This note concerns the HTH HARE-type domain-containing protein from Flavipsychrobacter stenotrophus and a 79-residue minibinder designed against it.

Target sequence: MICRIFIEFNYSVMEINENLIKSYQLKIRKLNTKLLEKQKQLDEANDQMKNLLSEMEILKKQVGLNKRLENQYNHRDTWINKIAFIIATANKPLRSVDIIALLLMKEPVLEQKTSKEKFISAFLNIAVKYNRLIPFKLRGIRGNFYCLPQWMDQEGNPEIEMLAKIR

Starting binder sequence: MSKKEVEKLLREQLKSFKARLAQLRENGELEEESVLNLELEVEFKLDEYESQVDGKVFKEIRKEVKEAAKEFAREAEAQ

Structure prediction before any mutation:
Amino acid sequence: MICRIFIEFNYSVMEINENLIKSYQLKIRKLNTKLLEKQKQLDEANDQMKNLLSEMEILKKQVGLNKRLENQYNHRDTWINKIAFIIATANKPLRSVDIIALLLMKEPVLEQKTSKEKFISAFLNIAVKYNRLIPFKLRGIRGNFYCLPQWMDQEGNPEIEMLAKIR
Amino acid sequence: MSKKEVEKLLREQLKSFKARLAQLRENGELEEESVLNLELEVEFKLDEYESQVDGKVFKEIRKEVKEAAKEFAREAEAQ
């Protein structure tokens, strides 16, 4: 025999259970929202990491290329060939002061010379005489720039791309 | 180093210079650019010792380098 008090008690328990279910559903929705936010943050961090790895790979390639070019320098070569190699490796026209600075990194014996400028200028003069290098001047800059012949245009001027590298 | 030791070193440089030019000629590689390049290398080397040797000896050796360079350059031009 079920009395009215027992029936009313069961409806109260049922209502409490329904409220608990609704409370759990709300908590699950909040957790799902937080999960989606964390997923978005993770995706953004992964994209940023991919971009940095790509930039790093480009830089590693440039460093490796520069090391390969540096290893081709021949210490037993003539000074004219050494100067031409320095200009070619720099991939832009250079002044004598720039050539000397770069040569000092590869040839410490130059530091012992009383006049490095005189020494290097003598070889630059020969290189110009025999068309190994082409000198030119830029307005407002003292001294000659020295250019490889293959960087000159048909009019006898340095190519615009090479001039842009000086600036 | 003594002046006599420096003089001996400079005379060895002159001998080596002439030998290097003769080797270029023997190999068929005698060119004016190559002669001038070798001449400049030797002259700058000699000039490092100018103050350490008798002035007359230095001028004599320097003159011999210049004369040898002119002779080989003239031969290279004639080819």

Every structure and binding effect reported here was predicted by computation; none was measured.

The first mutant, E43L, exchanged a charged side chain on the binder's helix 2 for a greasy one of moderate size. The starting design had no reliably predicted placement on the target, so no contact could be assigned to E43. The replacement was predicted to be neutral, and the starting design remained the current lead. L43 had no dependable contacts either, so the structures do not explain the result.

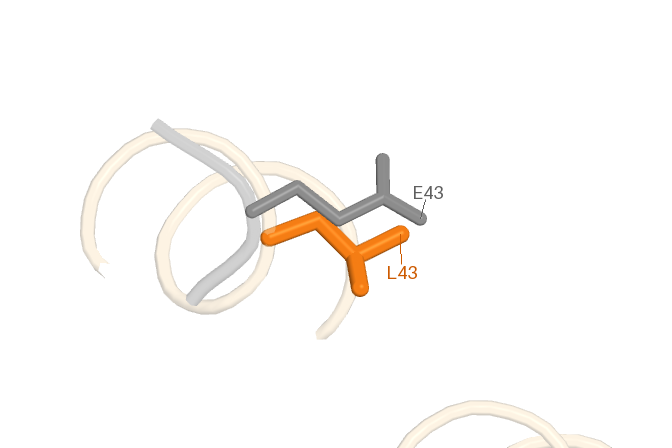
Close-up of E43L, with the old side chain in gray and the new one in orange; no target residue (blue in these views) is close enough to be drawn. Throughout, dashed lines are the polar contacts of just the one model drawn; the text counts only contacts that most of the models share.

The next mutant, E33D/E41A/F44Y, carried three replacements on helix 2: a shorter acid at 33, a small nonpolar residue in place of an acid at 41, and an added hydroxyl on the aromatic ring at 44. None of the old residues had a trustworthy contact. Together the changes were predicted to be deleterious, and the lead was kept. The mutant's placement was also uncertain, and the combination does not show which replacement was responsible.

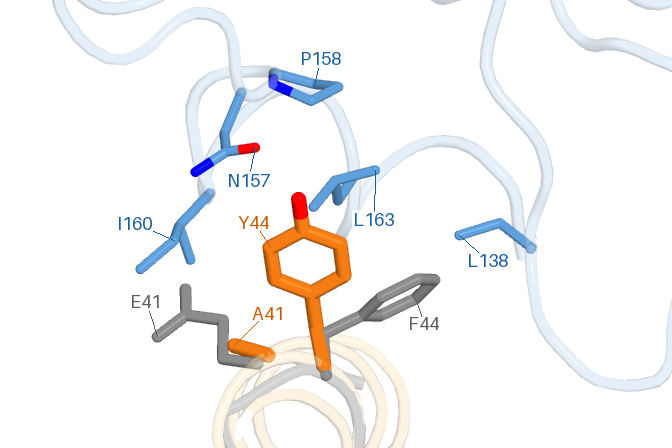
Close-up of E41A and F44Y, the old binder laid onto the new pose, with target residues L138, N157, P158, I160 and L163.

E33Q tested position 33 alone, removing the negative charge while nearly preserving side-chain size. E33 still had no assignable partner in the lead. Predicted affinity decreased, so E33 was retained. Q33 could not be placed confidently either; the lost charge may have mattered, but no contact was available to confirm it.

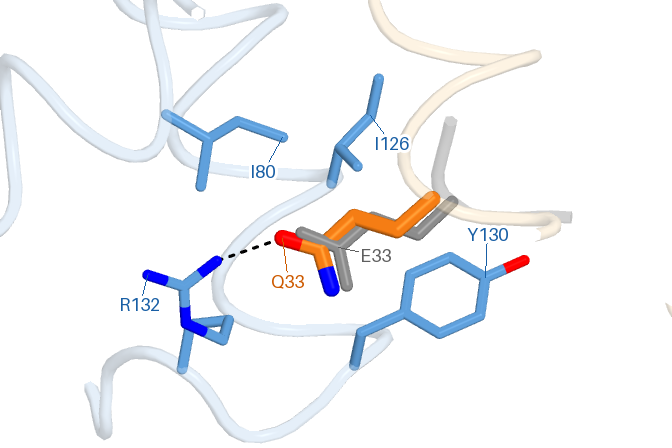
Close-up of E33Q, with target residues I80, I126, Y130 and R132.

E48Q made the same kind of exchange further along helix 2, again replacing an acid with its neutral counterpart. No reliable contact was known for E48. Computed binding went down, and the replacement was not carried forward. With no dependable contacts for Q48, loss of negative charge is only a tentative explanation.

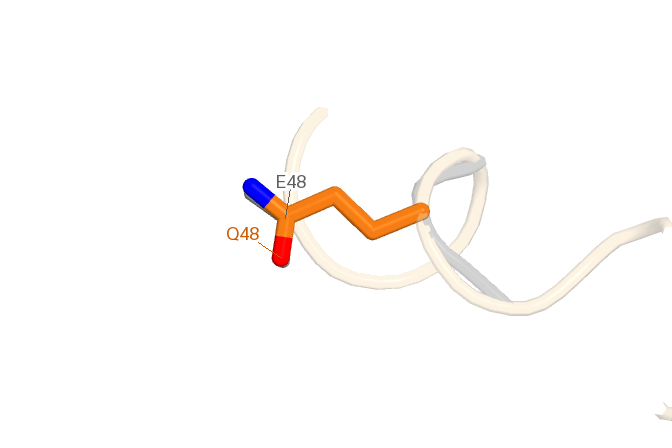
Close-up of E48Q, the old binder laid onto the new pose; no target residue is close enough to be drawn.

A22K moved to helix 1, where a small nonpolar residue gave way to a long, positively charged one. A22 had no assigned target contact. Predicted affinity was essentially unchanged, and the lead stayed as it was. K22 gained no dependable contact, which left the structures silent on the cause.

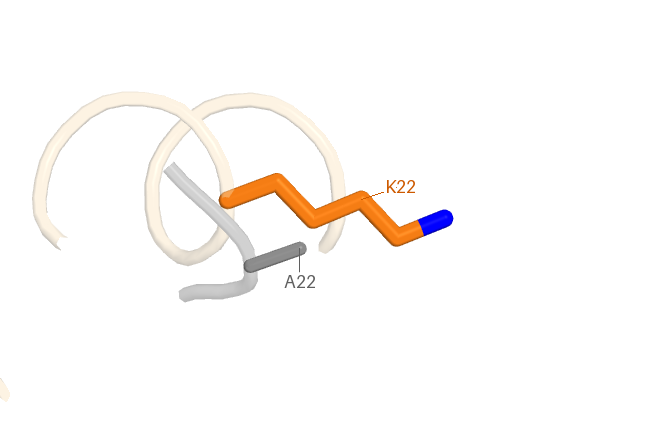
Close-up of A22K; no target residue is close enough to be drawn.

In E32Y, an acidic residue on helix 2 was replaced by a bulky aromatic one. The contacts of E32 were unresolved in the lead. The mutant was predicted to be deleterious and was set aside. Y32 also lacked a trustworthy pose; its added bulk or the lost charge might be to blame, but the model cannot separate them.

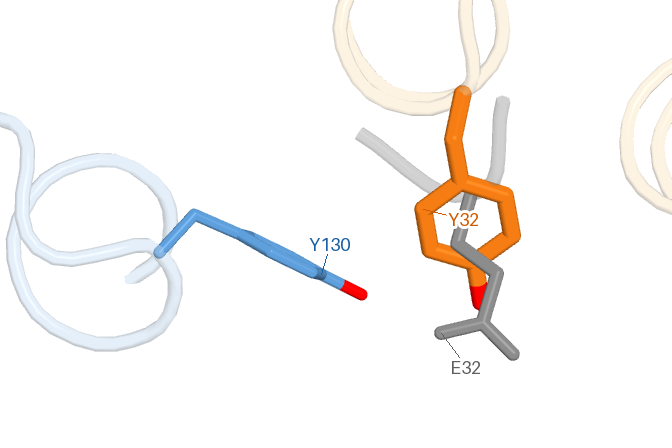
Close-up of E32Y, with target residue Y130.

E33D returned to position 33, this time by itself, keeping the negative charge on a shorter side chain. The starting E33 still had no confidently modelled contact. Computed binding again went down, leaving the lead unchanged. D33 had no reliable placement. Because charge was preserved, the result suggests that side-chain length may also matter here.

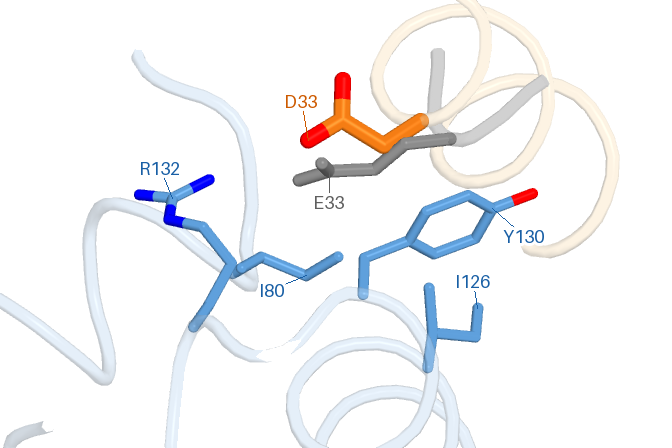
Close-up of E33D, with target residues I80, I126, Y130 and R132.

E33Y put a large aromatic side chain at the same site, where the contacts of E33 remained undetermined. This replacement, too, was predicted to be deleterious, and glutamate was kept. Y33 could not be assigned contacts with confidence, though an uncharged, bulkier side chain may be a poor substitute for glutamate.

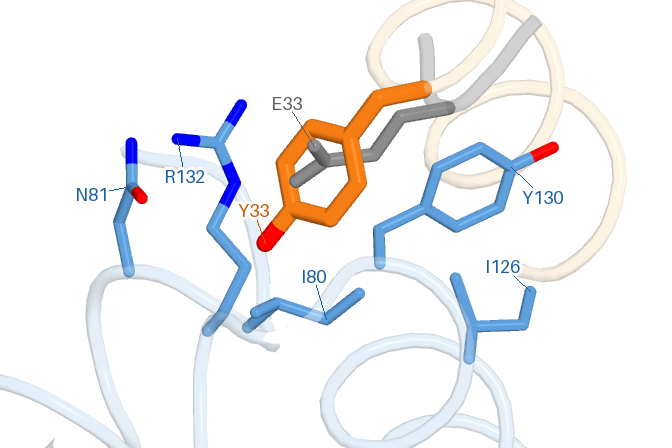
Close-up of E33Y, with target residues I80, N81, I126, Y130 and R132.

L40T replaced a greasy leucine on helix 2 with a smaller side chain bearing a hydroxyl. L40 had no dependable contact in the lead. Predicted affinity increased by a large margin, and L40T became the current lead. The binder now had a confident predicted pose, in which T40 lay against the target's F123 and I126. The smaller side chain may fit better beside these residues, although the old pose was too uncertain for a direct comparison.

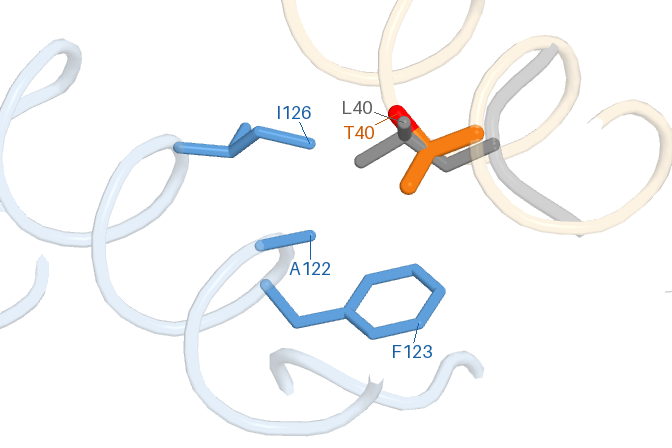
Close-up of L40T, with target residues A122, F123 and I126.

L36A trimmed another leucine on helix 2. In the current lead, L36 packed against the target's I126. The mutant was predicted to be neutral, so L36 was retained. A36 kept the contact with I126, and the binder's E41 gained one with F123. Contact with I126 apparently did not require the full bulk of leucine.

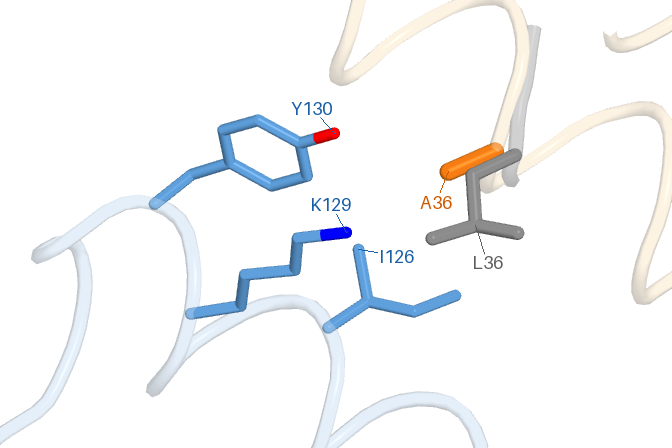
Close-up of L36A, with target residues I126, K129 and Y130.

E32D/E33R/F44Y changed three helix 2 residues that all touched the target. E32 packed against Y130; E33 met I80, Y130 and R132 and formed a salt bridge with R132; F44 rested on K118, F119 and A122. The combination was predicted to be strongly deleterious, and none of it was carried forward. The confident pose was lost, along with these contacts. Placing R33 near the target's like-charged R132 may have contributed, but the three effects cannot be separated.

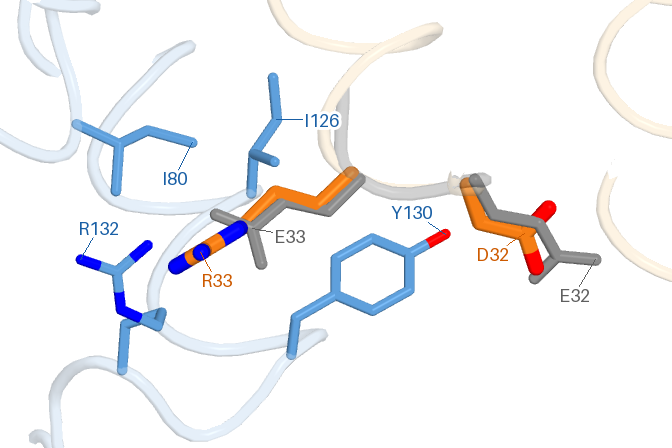
Close-up of E32D and E33R, the variant laid onto the earlier design's pose, with target residues I80, I126, Y130 and R132.

N37Q/E41A/E48D made three further helix 2 changes: a longer amide at 37, a small nonpolar residue at 41 and a shorter acid at 48. N37 had packed against T78, I80 and F123, E41 against W79, while E48 had formed a salt bridge with K113. Predicted affinity increased, and all three replacements entered the current lead. Q37 kept its packing and added a side-chain hydrogen bond to the backbone of I80. A41 made only slight contact with F123. D48 kept the salt bridge and gained hydrogen bonds to T114 and its backbone, while E33 lost its packing on R132. The new polar contacts may have helped, but credit cannot be divided among the replacements.

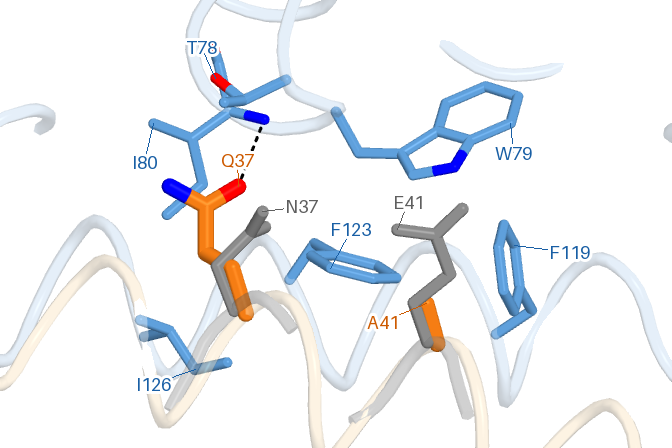
Close-up of N37Q and E41A, with target residues T78, W79, I80, F119, F123 and I126.

Q37A cut the side chain at 37 down to a methyl group. Q37 had been packing against T78, I80 and F123 and hydrogen-bonding to the backbone of I80. Computed binding went down sharply, and Q37 stayed in the lead. No reliable pose remained. Alanine's side chain cannot make that hydrogen bond, a likely part of the loss.

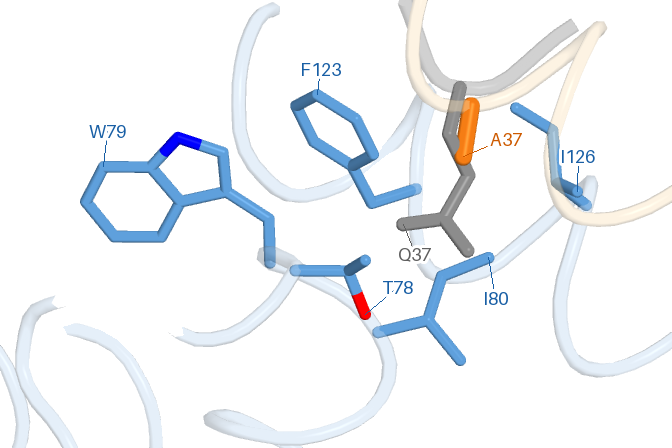
Close-up of Q37A, with target residues T78, W79, I80, F123 and I126.

Q37F tried a large, nonpolar aromatic group at the same position, in place of the same packing and backbone hydrogen bond. It was predicted to be strongly deleterious and was rejected. The confident placement again disappeared. Like alanine, phenylalanine has no polar side-chain group to replace the hydrogen bond; its bulk may have been a further problem.

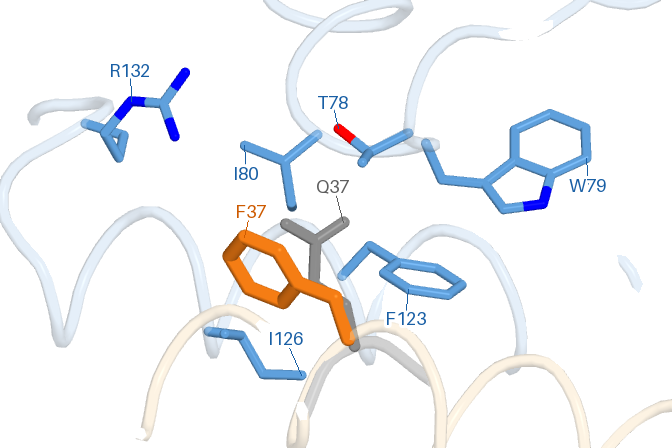
Close-up of Q37F, with target residues T78, W79, I80, F123, I126 and R132.

Q37D substituted a shorter, negatively charged side chain for Q37, which still touched T78, I80 and F123 and hydrogen-bonded to the backbone of I80. Predicted affinity increased markedly, making this mutant the current lead. D37 packed against T78, W79, I80 and F123, and its side chain hydrogen-bonded to the backbone of both W79 and I80. Elsewhere on the binder, R20 gained a hydrogen bond to the backbone of R76, E33 regained packing on R132, and A41 packed more fully on F123; D48 lost its hydrogen bond to the T114 side chain. The added backbone hydrogen bonding offers a plausible reason for the gain.

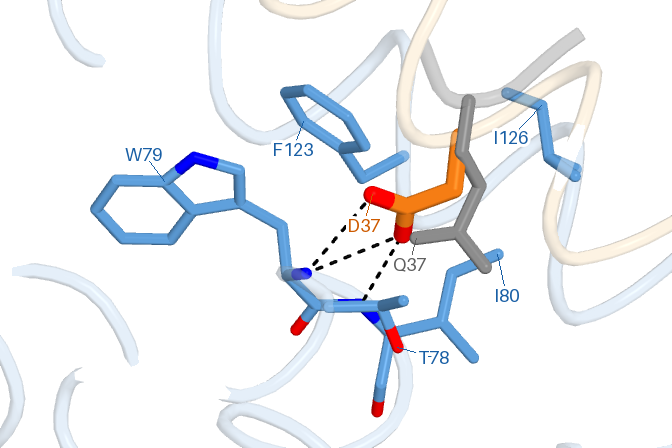
Close-up of Q37D, with target residues T78, W79, I80, F123 and I126.

E33L replaced an acid with a nonpolar residue of broadly similar size. In the lead, E33 packed against I80, Y130 and R132 and formed a salt bridge with R132. The mutant was predicted to be strongly deleterious, and E33 was kept. L33 still touched all three target residues, but the salt bridge was gone. R20 also lost its hydrogen bond to R76 and A41 its packing on F123, despite new contacts from E32 and L36 to Y130 and from D48 to T114. Losing the charge pairing with R132 probably mattered more than preserving the packing.

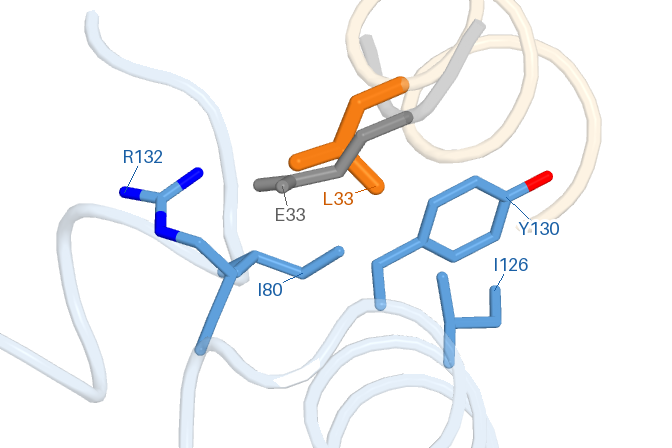
Close-up of E33L, with target residues I80, I126, Y130 and R132.

L36A was then repeated in the newer lead, where L36 again packed against I126. It was once more predicted to be neutral, and leucine was retained. A36 preserved the contact, consistent with a site that tolerates either nonpolar side chain.

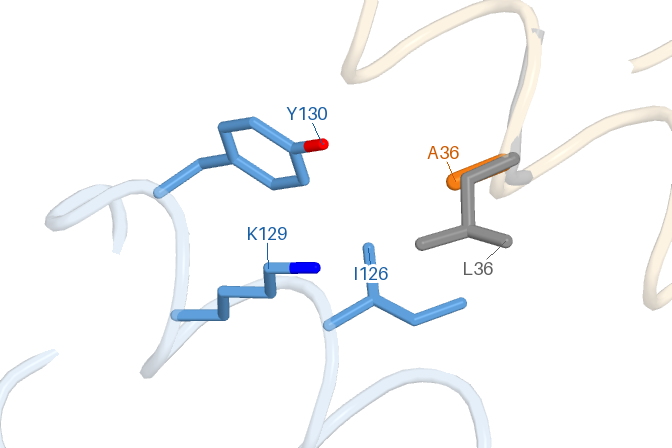
Close-up of L36A in the newer lead, with target residues I126, K129 and Y130.

E33R reversed the charge at 33, where E33 packed against I80, Y130 and R132 and paired with R132. Predicted affinity decreased greatly, so the replacement was discarded. The binder shifted in its predicted pose, and R33 held no steady target contact. Repulsion between R33 and the target's R132 is a likely contributor.

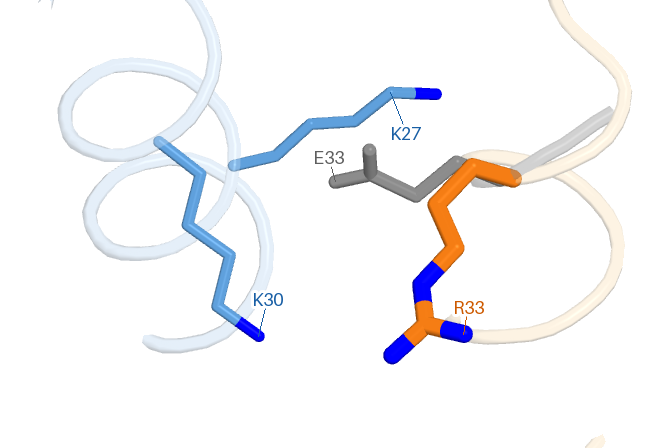
Close-up of E33R, the old binder laid onto the new pose, with target residues K27 and K30.

The last lead was therefore the best design overall, carrying N37D/L40T/E41A/E48D relative to the start. Its predicted affinity was far higher than that of the starting design, and its modelled interface was confident.

Final binder sequence: MSKKEVEKLLREQLKSFKARLAQLRENGELEEESVLDLETAVEFKLDDYESQVDGKVFKEIRKEVKEAAKEFAREAEAQ

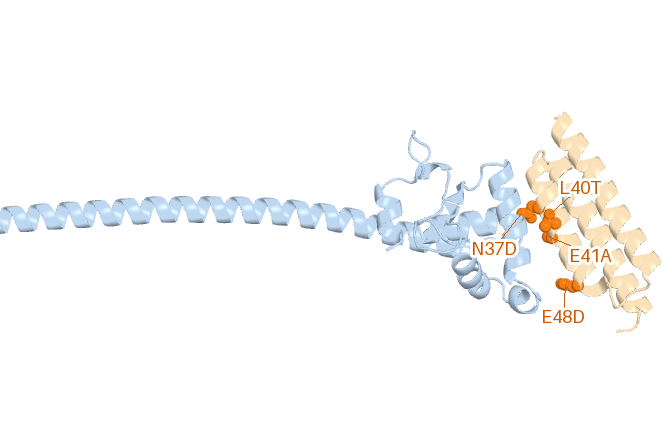
The whole final complex, with the target in pale blue, the binder in pale orange and the side chains that differ from the start shown as orange spheres.

The predictions favor a binder whose helix 2 lies along the target's F119, A122, F123 and I126, with acidic side chains reaching the polar and charged surroundings. Position 37 most clearly needed a compact, polar side chain: aspartate, hydrogen-bonding to the backbone of W79 and I80, outranked glutamine, while alanine and phenylalanine were strongly disfavored. Position 33 favored glutamate, which can pair with R132 and pack against I80 and Y130. Every other residue tried there alone (glutamine, aspartate, tyrosine, leucine and arginine) was predicted to be worse, though the first three were tested before a confident pose existed.

At position 40, threonine was strongly preferred to leucine beside F123 and I126, but nothing else was tried. Position 36 needed only a nonpolar contact with I126, with alanine and leucine about equal. An acid at 48 suits K113, and neutral glutamine was disfavored there; whether aspartate improves on glutamate is unresolved, as is the value of alanine at 41, because both changes arrived with N37Q. Phenylalanine at 44 packed against K118, F119 and A122, while tyrosine appeared only in losing combinations, so its own effect is unknown. Glutamate at 32 touched Y130, and tyrosine was disfavored there. On helix 1, R20 added a hydrogen bond to the backbone of R76, but was never varied. The main things to avoid are a positive or uncharged side chain facing R132, and a side chain at 37 that cannot hydrogen-bond to the target's backbone.